Q: How can a small helical protein cover a patch of leucines, alanines and glycine while also accommodating the charged groups around it? That is the problem at this site on an Actinomycetes protein containing a thiamine pyrophosphate enzyme N-terminal TPP-binding domain.

The target: MTGPAARPGPQPDLADALAEIGFRRAYGVPDSVLAPFLHRLETRMPVHHLPREDLAVAAAAGAHLGGEDAIVFMKNAGLGNSLDAFLSLARASGIPVSTVMGMSGTAGDTLPHHTAVGERATALLDASGLGHRSITSDTTPRGLAQWLHRTRTSAESAVILVPPP

The starting minibinder: MSRRDEDDEEERAEIAKLYAKFDDEEKLAISLTIGLIFRPFRNPLADNDEARREFRKFVKKMLKALLDDEDLREALVKMVKFVLRKLRR

Structure prediction before any mutation:
């Protein structure tokens, strides 16, 4: 079905797990690293592509205030325009905004025009106190979704990191 | 659980019932509007339970008004879709 270098299993499984725990919609800026995740997610819930990552965070915060869980998606460079929304809009007000982030510009990524923010995304998340966990051989999609559920129960924004193929 | 906590939970449940009645395009427009209105008020709403309650009362009234007025609802959706299209480049 897919070639040997493809990584379809964990991303589609993550999309299914997020739908199963109660996420009902998604807002974000698409990223090629996230293509398998987004393709599956579109079969489970409405997925809206927005022109900016900070608007996606704002829409998810609004959905939360409306009583529904929304998942945000973006590439790592999207922190450049969304960090204020995570820290000042969401965290300062106790609104959890959960995100799936494609980690462009890391091992295996050959695109030459990725931004300096993208290259430093993990360091920025650490410095900002935003909890994050990666899809790895030691994590399962269902376990990552359950972790997001727990962070939301604690009113904390958190990020699942998706490595490039 | 205190009476204040029970009142807050009841109001959030009412908001959820109202929000659930909108269709998907309406929910996008509404949710973005709520988040964007909320964003410039983040400092007054941080660590201030009374301010958060007043904002929830506003959101509830806004949802009721949008449910009651199809023309207003349609105008909001059109405006949001237009702005989102213009921001896309």
């Amino acid at each position: 079905m897919t070639g040997p270098a493809a990584r379809p299993g964990p991303q589609p499984d993550l999309a299914d797990a997020l739908a199963e725990i109660g996420f009902r919609r998604a807002y974000g800026v698409p990223d090629s690293v996230l293509a398998p995740f987004l393709h599956r997610l579109e079969t489970r819930m409405p997925v809206h592509h927005l022109p900016r990552e900070d608007l996606a965070v704002a829409a998810a915060a609004g959905a939360h205030l409306g009583g529904e869980d929304a998942i945000v998606f973006m590439k790592n460079a999207g922190l450049g325009n969304s960090l204020d929304a995570f820290l000042s809009l969401a965290r300062a007000s106790g609104i959890p905004v959960s995100t799936v982030m494609g980690m462009s510009g890391t091992a295996g990524d050959t695109l030459p025009h990725h931004t300096a923010v993208g290259e430093r995304a993990t360091a920025l998340l650490d410095a900002s106190g935003l909890g994050h966990r990666s899809i790895t051989s030691d994590t399962t999609p269902r376990g990552l979704a359950q972790w997001l559920h727990r962070t939301r129960t604690s009113a904390e924004s958190a990020v699942i990191l998706v490595p490039p193929p | 659980m205190s009476r204040r906590d029970e009142d807050d939970e009841e109001e959030r449940a009412e908001i959820a019932k109202l929000y659930a009645k909108f269709d998907d395009e309406e929910k996008l427009a509404i949710s973005l509007t709520i988040g964007l209105i909320f964003r410039p008020f983040r400092n007054p709403l941080a660590d201030n339970d009374e301010a958060r309650r007043e904002f929830r009362k506003f959101v509830k009234k806004m949802l009721k008004a949008l449910l009651d007025d199809e023309d207003l609802r349609e105008a909001l959706v059109k405006m949001v879709k237009f702005v989102l299209r213009k921001l896309r480049r």

A: The binder lays its second helix across the patch, flanked by its first and fourth. All structures and effects here are computed, not measured by experiment. Each candidate is compared with the current lead, initially the starting design.

Q: What does R42N do to the binder? R42 forms a salt bridge with target D84 and rests against S88.

A: The ranking hardly moves, so the lead stays. Asparagine makes no lasting contact, which suggests this salt bridge is dispensable here.

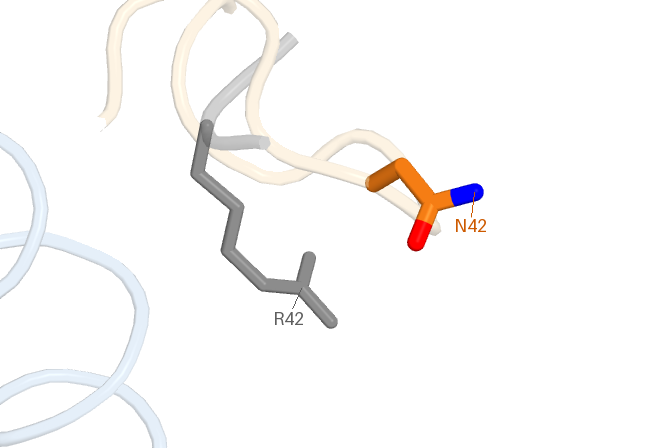
R42N, with the old binder overlaid on the new pose, the old side chain gray, the new orange, and no target residue (otherwise blue) near enough to draw. Only one of the repeated predictions is pictured each time, with dashes for its possible hydrogen bonds; the text follows the consensus of the predictions, so the two can differ.

Q: And L28H? The leucine lies against target Y27 and H48.

A: It ranks far lower and is dropped. No reliable bound arrangement emerges, so the cause is uncertain; histidine may fit poorly among these particular neighbors.

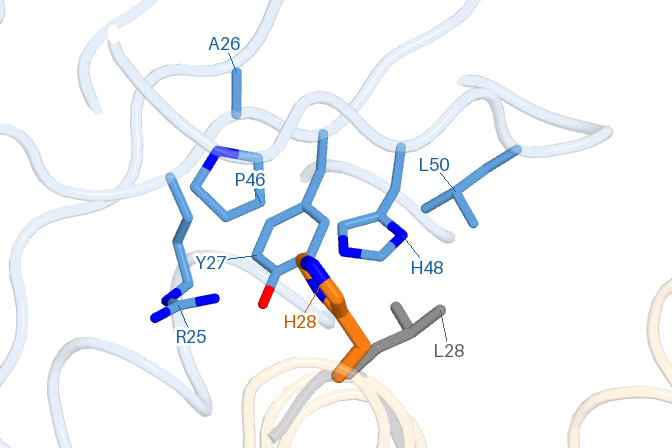
L28H overlaid on the earlier pose, near target Y27, H48 and L50.

Q: Next come Y19H, G35S and L36I. Y19 touches target G66 and E68, G35 grazes A58 and G62, and L36 meets L55 and A58.

A: Together they are predicted to impair binding severely, leaving no trustworthy pose. Serine might crowd the close approach between helices, but the three effects cannot be separated.

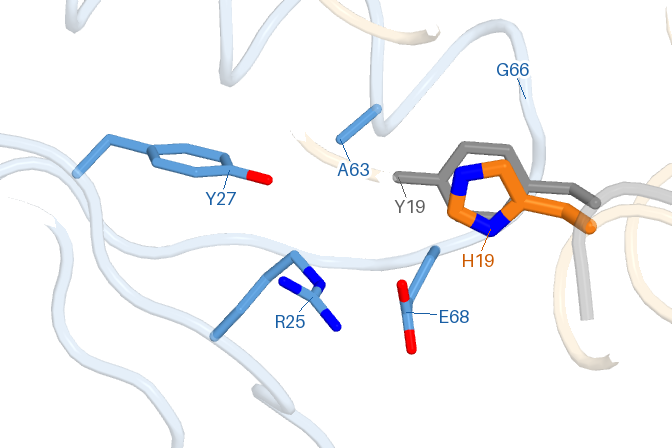
Y19H beside target R25, G66 and E68.

Q: What about S31D, in helix 2? The serine sits against target A59, G62 and A63.

A: This swap is computed to be favorable and becomes the current lead. Aspartate keeps those contacts, adding a salt bridge to target R25 and a hydrogen bond to Y27. Its short side chain apparently fits the tight space while reaching polar partners.

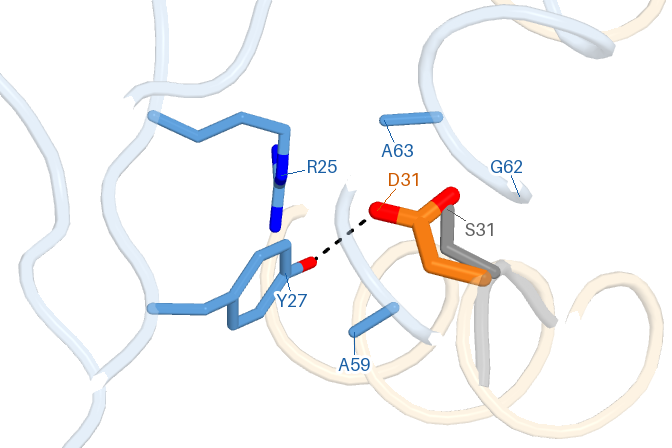
S31D among target R25, Y27, A59, G62 and A63.

Q: M79G changes a helix 4 residue with no persistent target contact. What happens?

A: The candidate ranks higher and takes over as lead. Glycine makes no contact either, so the interface offers no explanation.

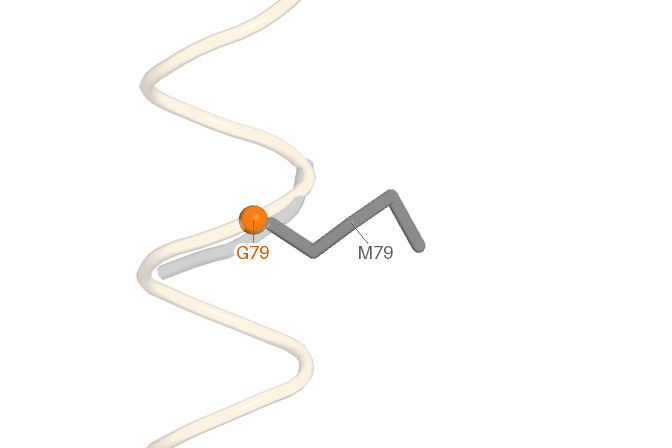
M79G, with no target residue close enough to show.

Q: Now I15E, L32I and G35Y. I15 touches target G66, L32 covers L50, L55 and A59, and G35 just brushes A58 and G62.

A: A large loss of affinity is expected, and the binder cannot be placed with confidence. Tyrosine may be too bulky for the glycine's space, though either other swap could contribute.

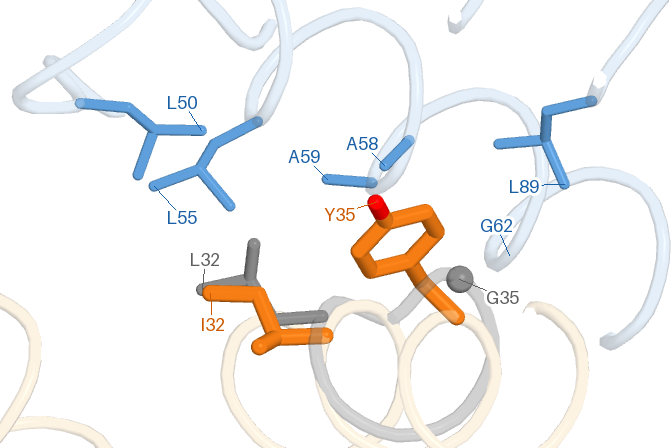
L32I and G35Y near target L50, L55, A58, A59 and G62.

Q: How do D31G, N43D and F82K fare? D31 bonds to target R25 and Y27; the other two have no regular partners.

A: They rank much lower, without a dependable pose. Losing the aspartate's bonds is a plausible cause, but lysine in place of phenylalanine could also disturb the binder's fold.

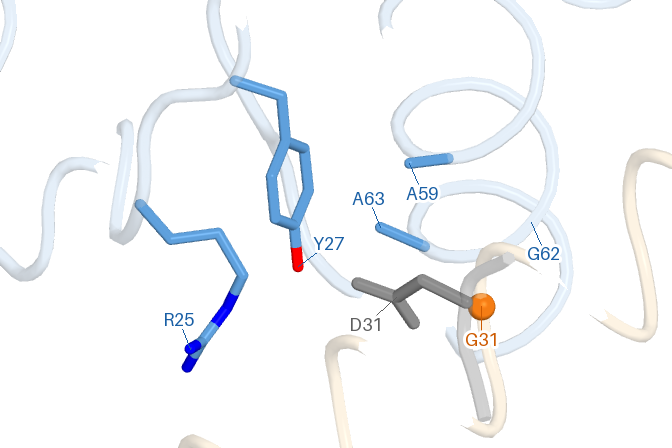
D31G with target R25, Y27 and A59.

Q: Consider L28F, L32A and N43D. L28 contacts target Y27 and H48, L32 contacts L50, L55 and A59, and N43 has no stable partner.

A: The combination is computed to be strongly unfavorable. F28 keeps its neighbors and reaches target L50, but A32 only skims A59, and D43 stays unengaged. Lost hydrophobic packing at 32 may outweigh the added contact.

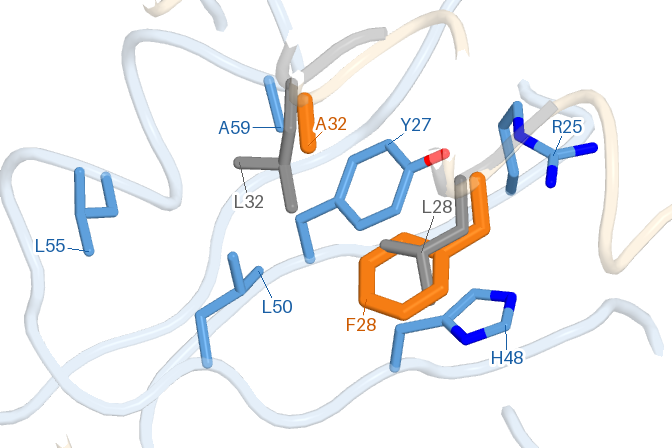
L28F and L32A near target Y27, H48, L50, L55 and A59.

Q: What of D24H, K27N and L32V? D24 bonds to target R25 and H48 and touches P46. K27 pairs with target E68 while lying near the like-charged R25, and L32 covers the hydrophobic patch.

A: Predicted binding suffers badly, and no convincing pose remains. Two salt-bridging residues go while the leucine shrinks, so the blame cannot be assigned.

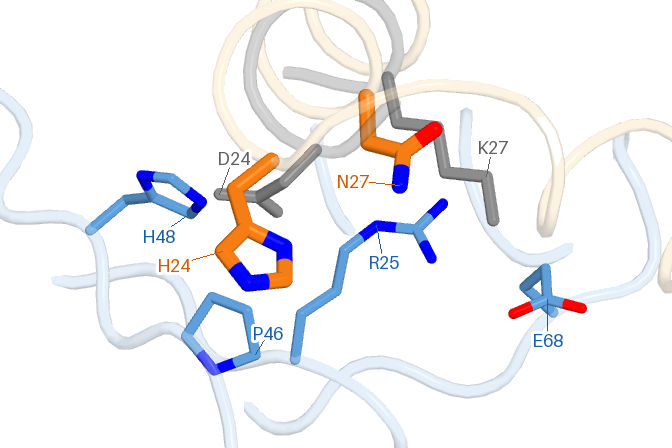
D24H and K27N beside target R25, P46, H48 and E68.

Q: And L84F? This helix 4 leucine rests on target L50 and P51.

A: It ranks lower, so leucine stays. Phenylalanine touches the same pair, but binder L32 loses target L50, suggesting that the ring disrupts neighboring packing.

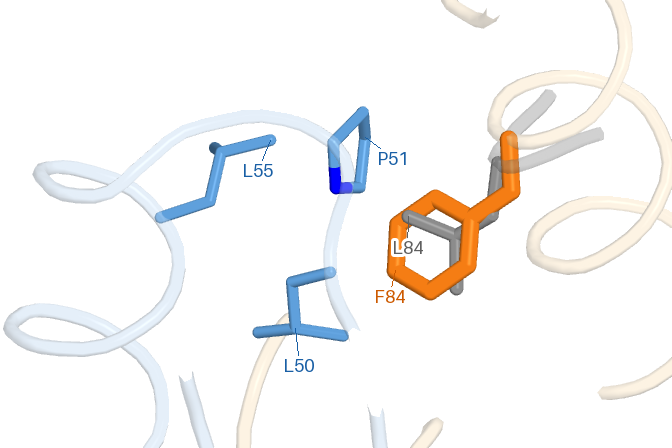
L84F with target L50, P51 and L55.

Q: Take E6R, L28H and R39Y together. E6 has no steady partner, L28 touches target Y27 and H48, and R39 forms salt bridges with target D54 and D84.

A: These are expected to enhance affinity, and all enter the lead. Y39 hydrogen-bonds to target D54 and packs against A85 and L89, plausibly suiting a partly polar, partly hydrophobic spot. H28 keeps the leucine's contacts and hydrogen-bonds to target Y27, while R6 remains free. Binder Y19 gains a bond to target R25 as D24 loses its bonds to R25 and H48.

No single swap earns the credit. Histidine at 28 was costly before, so its effect seems to depend on the surrounding sequence.

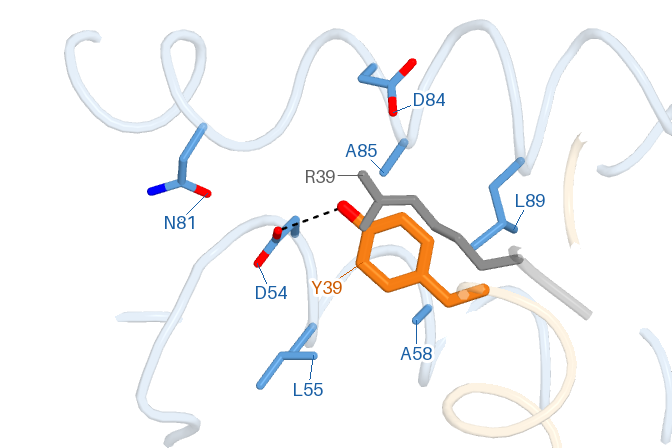
R39Y among target D54, D84, A85 and L89.

Q: P40A replaces a helix 2 proline that makes no sustained contact. What follows?

A: It is predicted to improve binding and is kept. Alanine makes no contact itself, but binder L36 gains target L55, and Y39 switches its hydrogen bond from target D54 to D84. Proline cannot donate a backbone hydrogen bond, so replacing it may let the helix settle better.

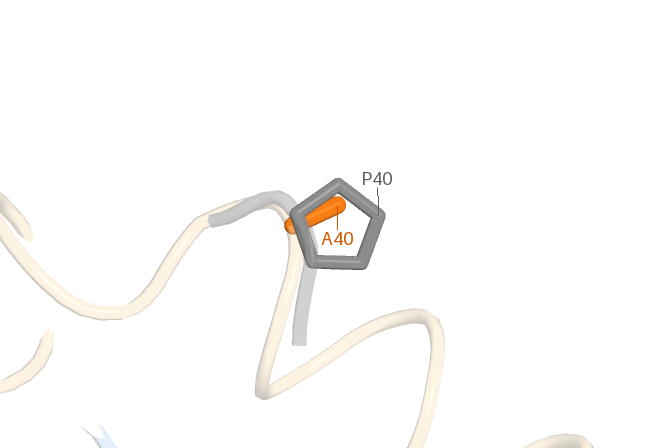
P40A, with no target residue within drawing range.

Q: Then L36F, Y39N and R42A? L36 touches target L55, Y39 bonds to D84 and covers A85 and L89, and R42 pairs with D84 beside S88 and L89.

A: This candidate falls far below the lead. F36 loses steady contact, N39 retains only target L89, and A42 scarcely reaches the surface. Losing both links to target D84 along with packing probably matters, even though R42 alone was replaceable earlier.

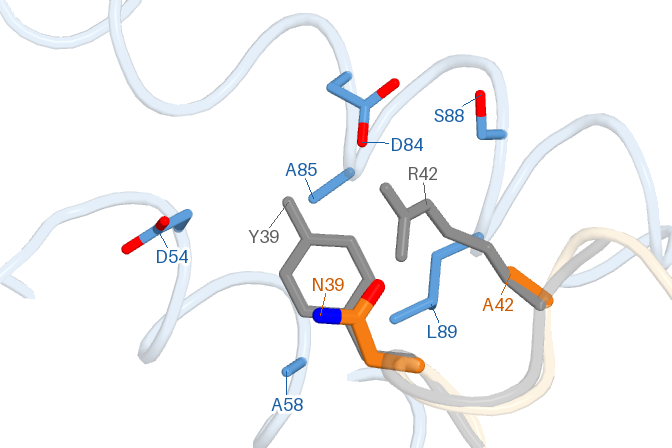
Y39N and R42A near target D84, A85, S88 and L89.

Q: What about D8A, I34V and R85E? Only I34 has regular contacts, with target G62 and L65.

A: The ranking is essentially unchanged, and the lead stands. V34 barely reaches those residues, and the other two remain unengaged. Binder I15 and L32 lose packing while Y39 gains target D54 and A58, perhaps balancing out.

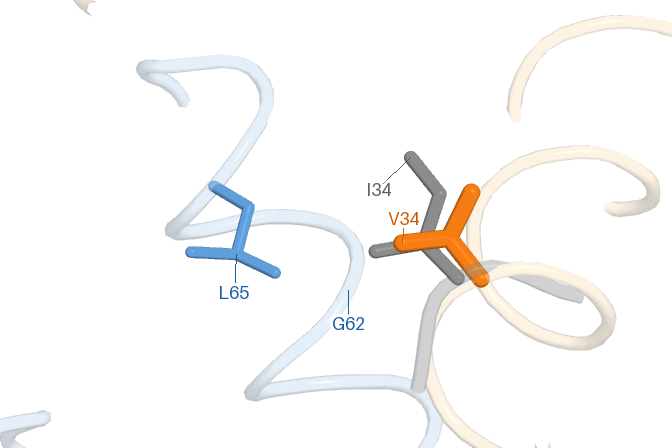
I34V beside target G62 and L65.

Q: Next are D31E, L32A and L84Q. D31 bonds to target R25, Y27 and the A63 backbone, L32 touches L50 and A59, and binder L84 touches L50 and P51.

A: They are expected to reduce affinity sharply. E31 keeps the salt bridge but loses both hydrogen bonds, while A32 and Q84 hardly touch the target. The longer acid may fit less well, and target L50 loses two hydrophobic partners at once.

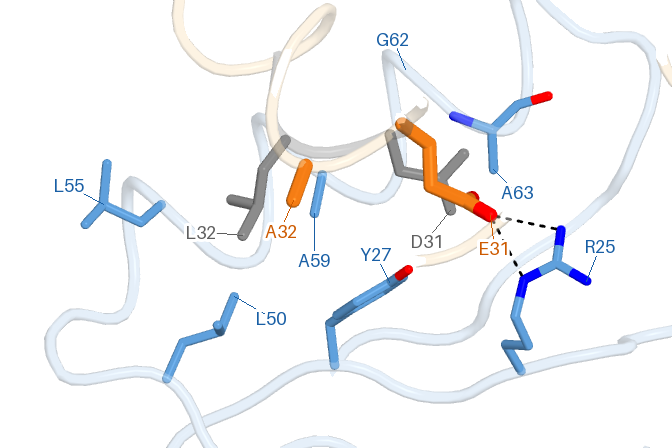
D31E and L32A near target R25, Y27, L50 and A59.

Q: And I34V alone, at that contact with target G62 and L65?

A: It is computed to be roughly neutral and is not adopted. Valine again makes only glancing contact, with similar shifts at binder I15, L32 and Y39. Isoleucine's extra carbon seems to contribute little overall.

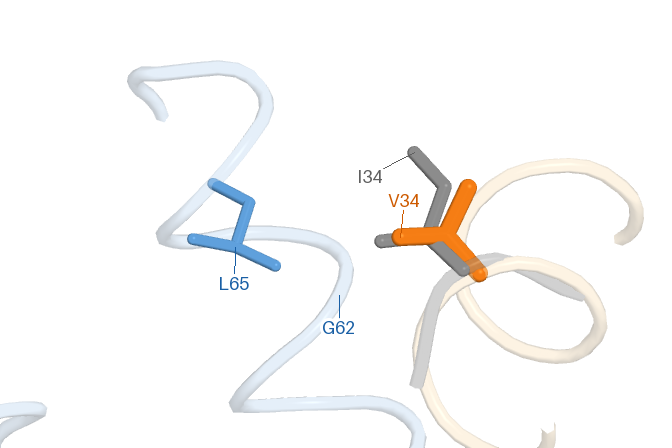
The single swap I34V with target G62 and L65.

Q: F38A removes a ring lying against target L65, L89, S93 and I95. How does that fare?

A: It ranks about level, so the lead keeps phenylalanine. Alanine only brushes target L65 and L89. Some other contacts also go, but binder D24 regains target R25 and binder R52 bonds to the target's A92 backbone, which may compensate.

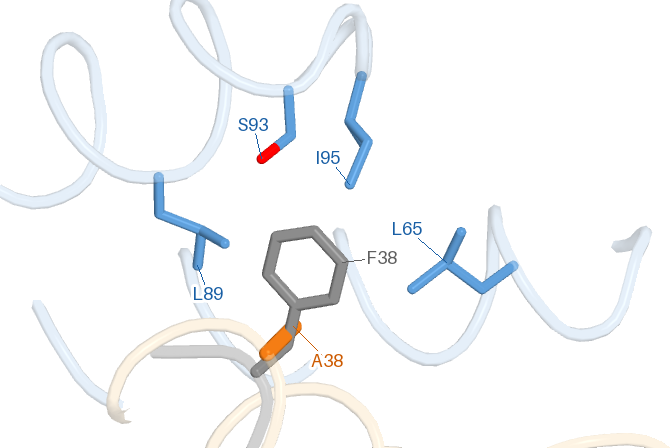
F38A near target L65, L89, S93 and I95.

Q: What do H28Q, N43E and R89S do? H28 lies against target Y27 and H48; the others have no lasting contacts.

A: The set ranks higher and becomes the lead. Q28 keeps both neighbors, while E43 and S89 remain unengaged. Binder L36 adds target A58, and R42 gains a hydrogen bond to target S88 while losing L89. These small shifts do not reveal which swap helps.

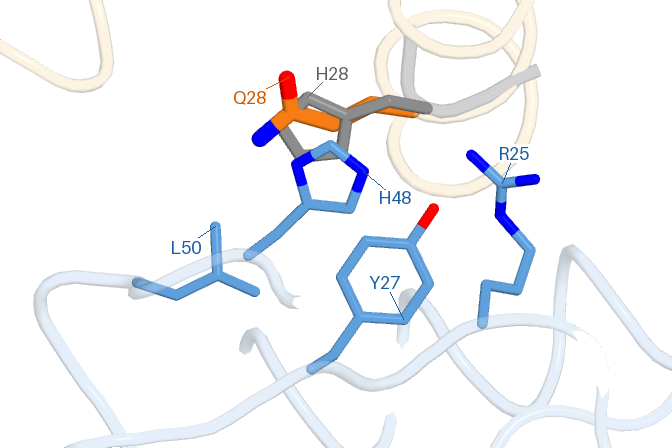
H28Q beside target R25, Y27, H48 and L50.

Q: Which design is best overall?

A: That last candidate, which ranks far above the start and has a confidently predicted interface. It carries E6R, L28Q, S31D, R39Y, P40A, N43E, M79G and R89S.

Its sequence: MSRRDRDDEEERAEIAKLYAKFDDEEKQAIDLTIGLIFYAFREPLADNDEARREFRKFVKKMLKALLDDEDLREALVKGVKFVLRKLRS

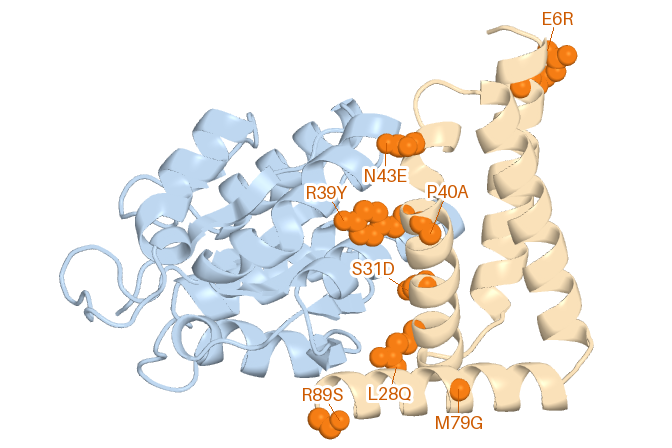
The final complex, with the target pale blue, the binder pale orange and side chains that differ from the start as orange spheres.

Q: So what does this target want from a binder?

A: The predictions favor aspartate at binder position 31, reaching target R25 and Y27, and alanine over proline at 40. Leucine is preferred to phenylalanine at 84, against target L50 and P51.

Evidence from combined swaps is less direct. It favors leucines at 32 and 36 over the hydrophobic patch, glycine at 35 where the helices approach closely, and tyrosine at 39 offering both a ring and a hydrogen bond. It also supports keeping D24 and K27 opposite target R25 and E68.

Position 28 accepts polar side chains in some settings, while 34, 38 and 42 each tolerate a smaller residue. The changes to avoid, by these predictions, are trimming the central leucines, crowding position 35 and removing several polar links at once.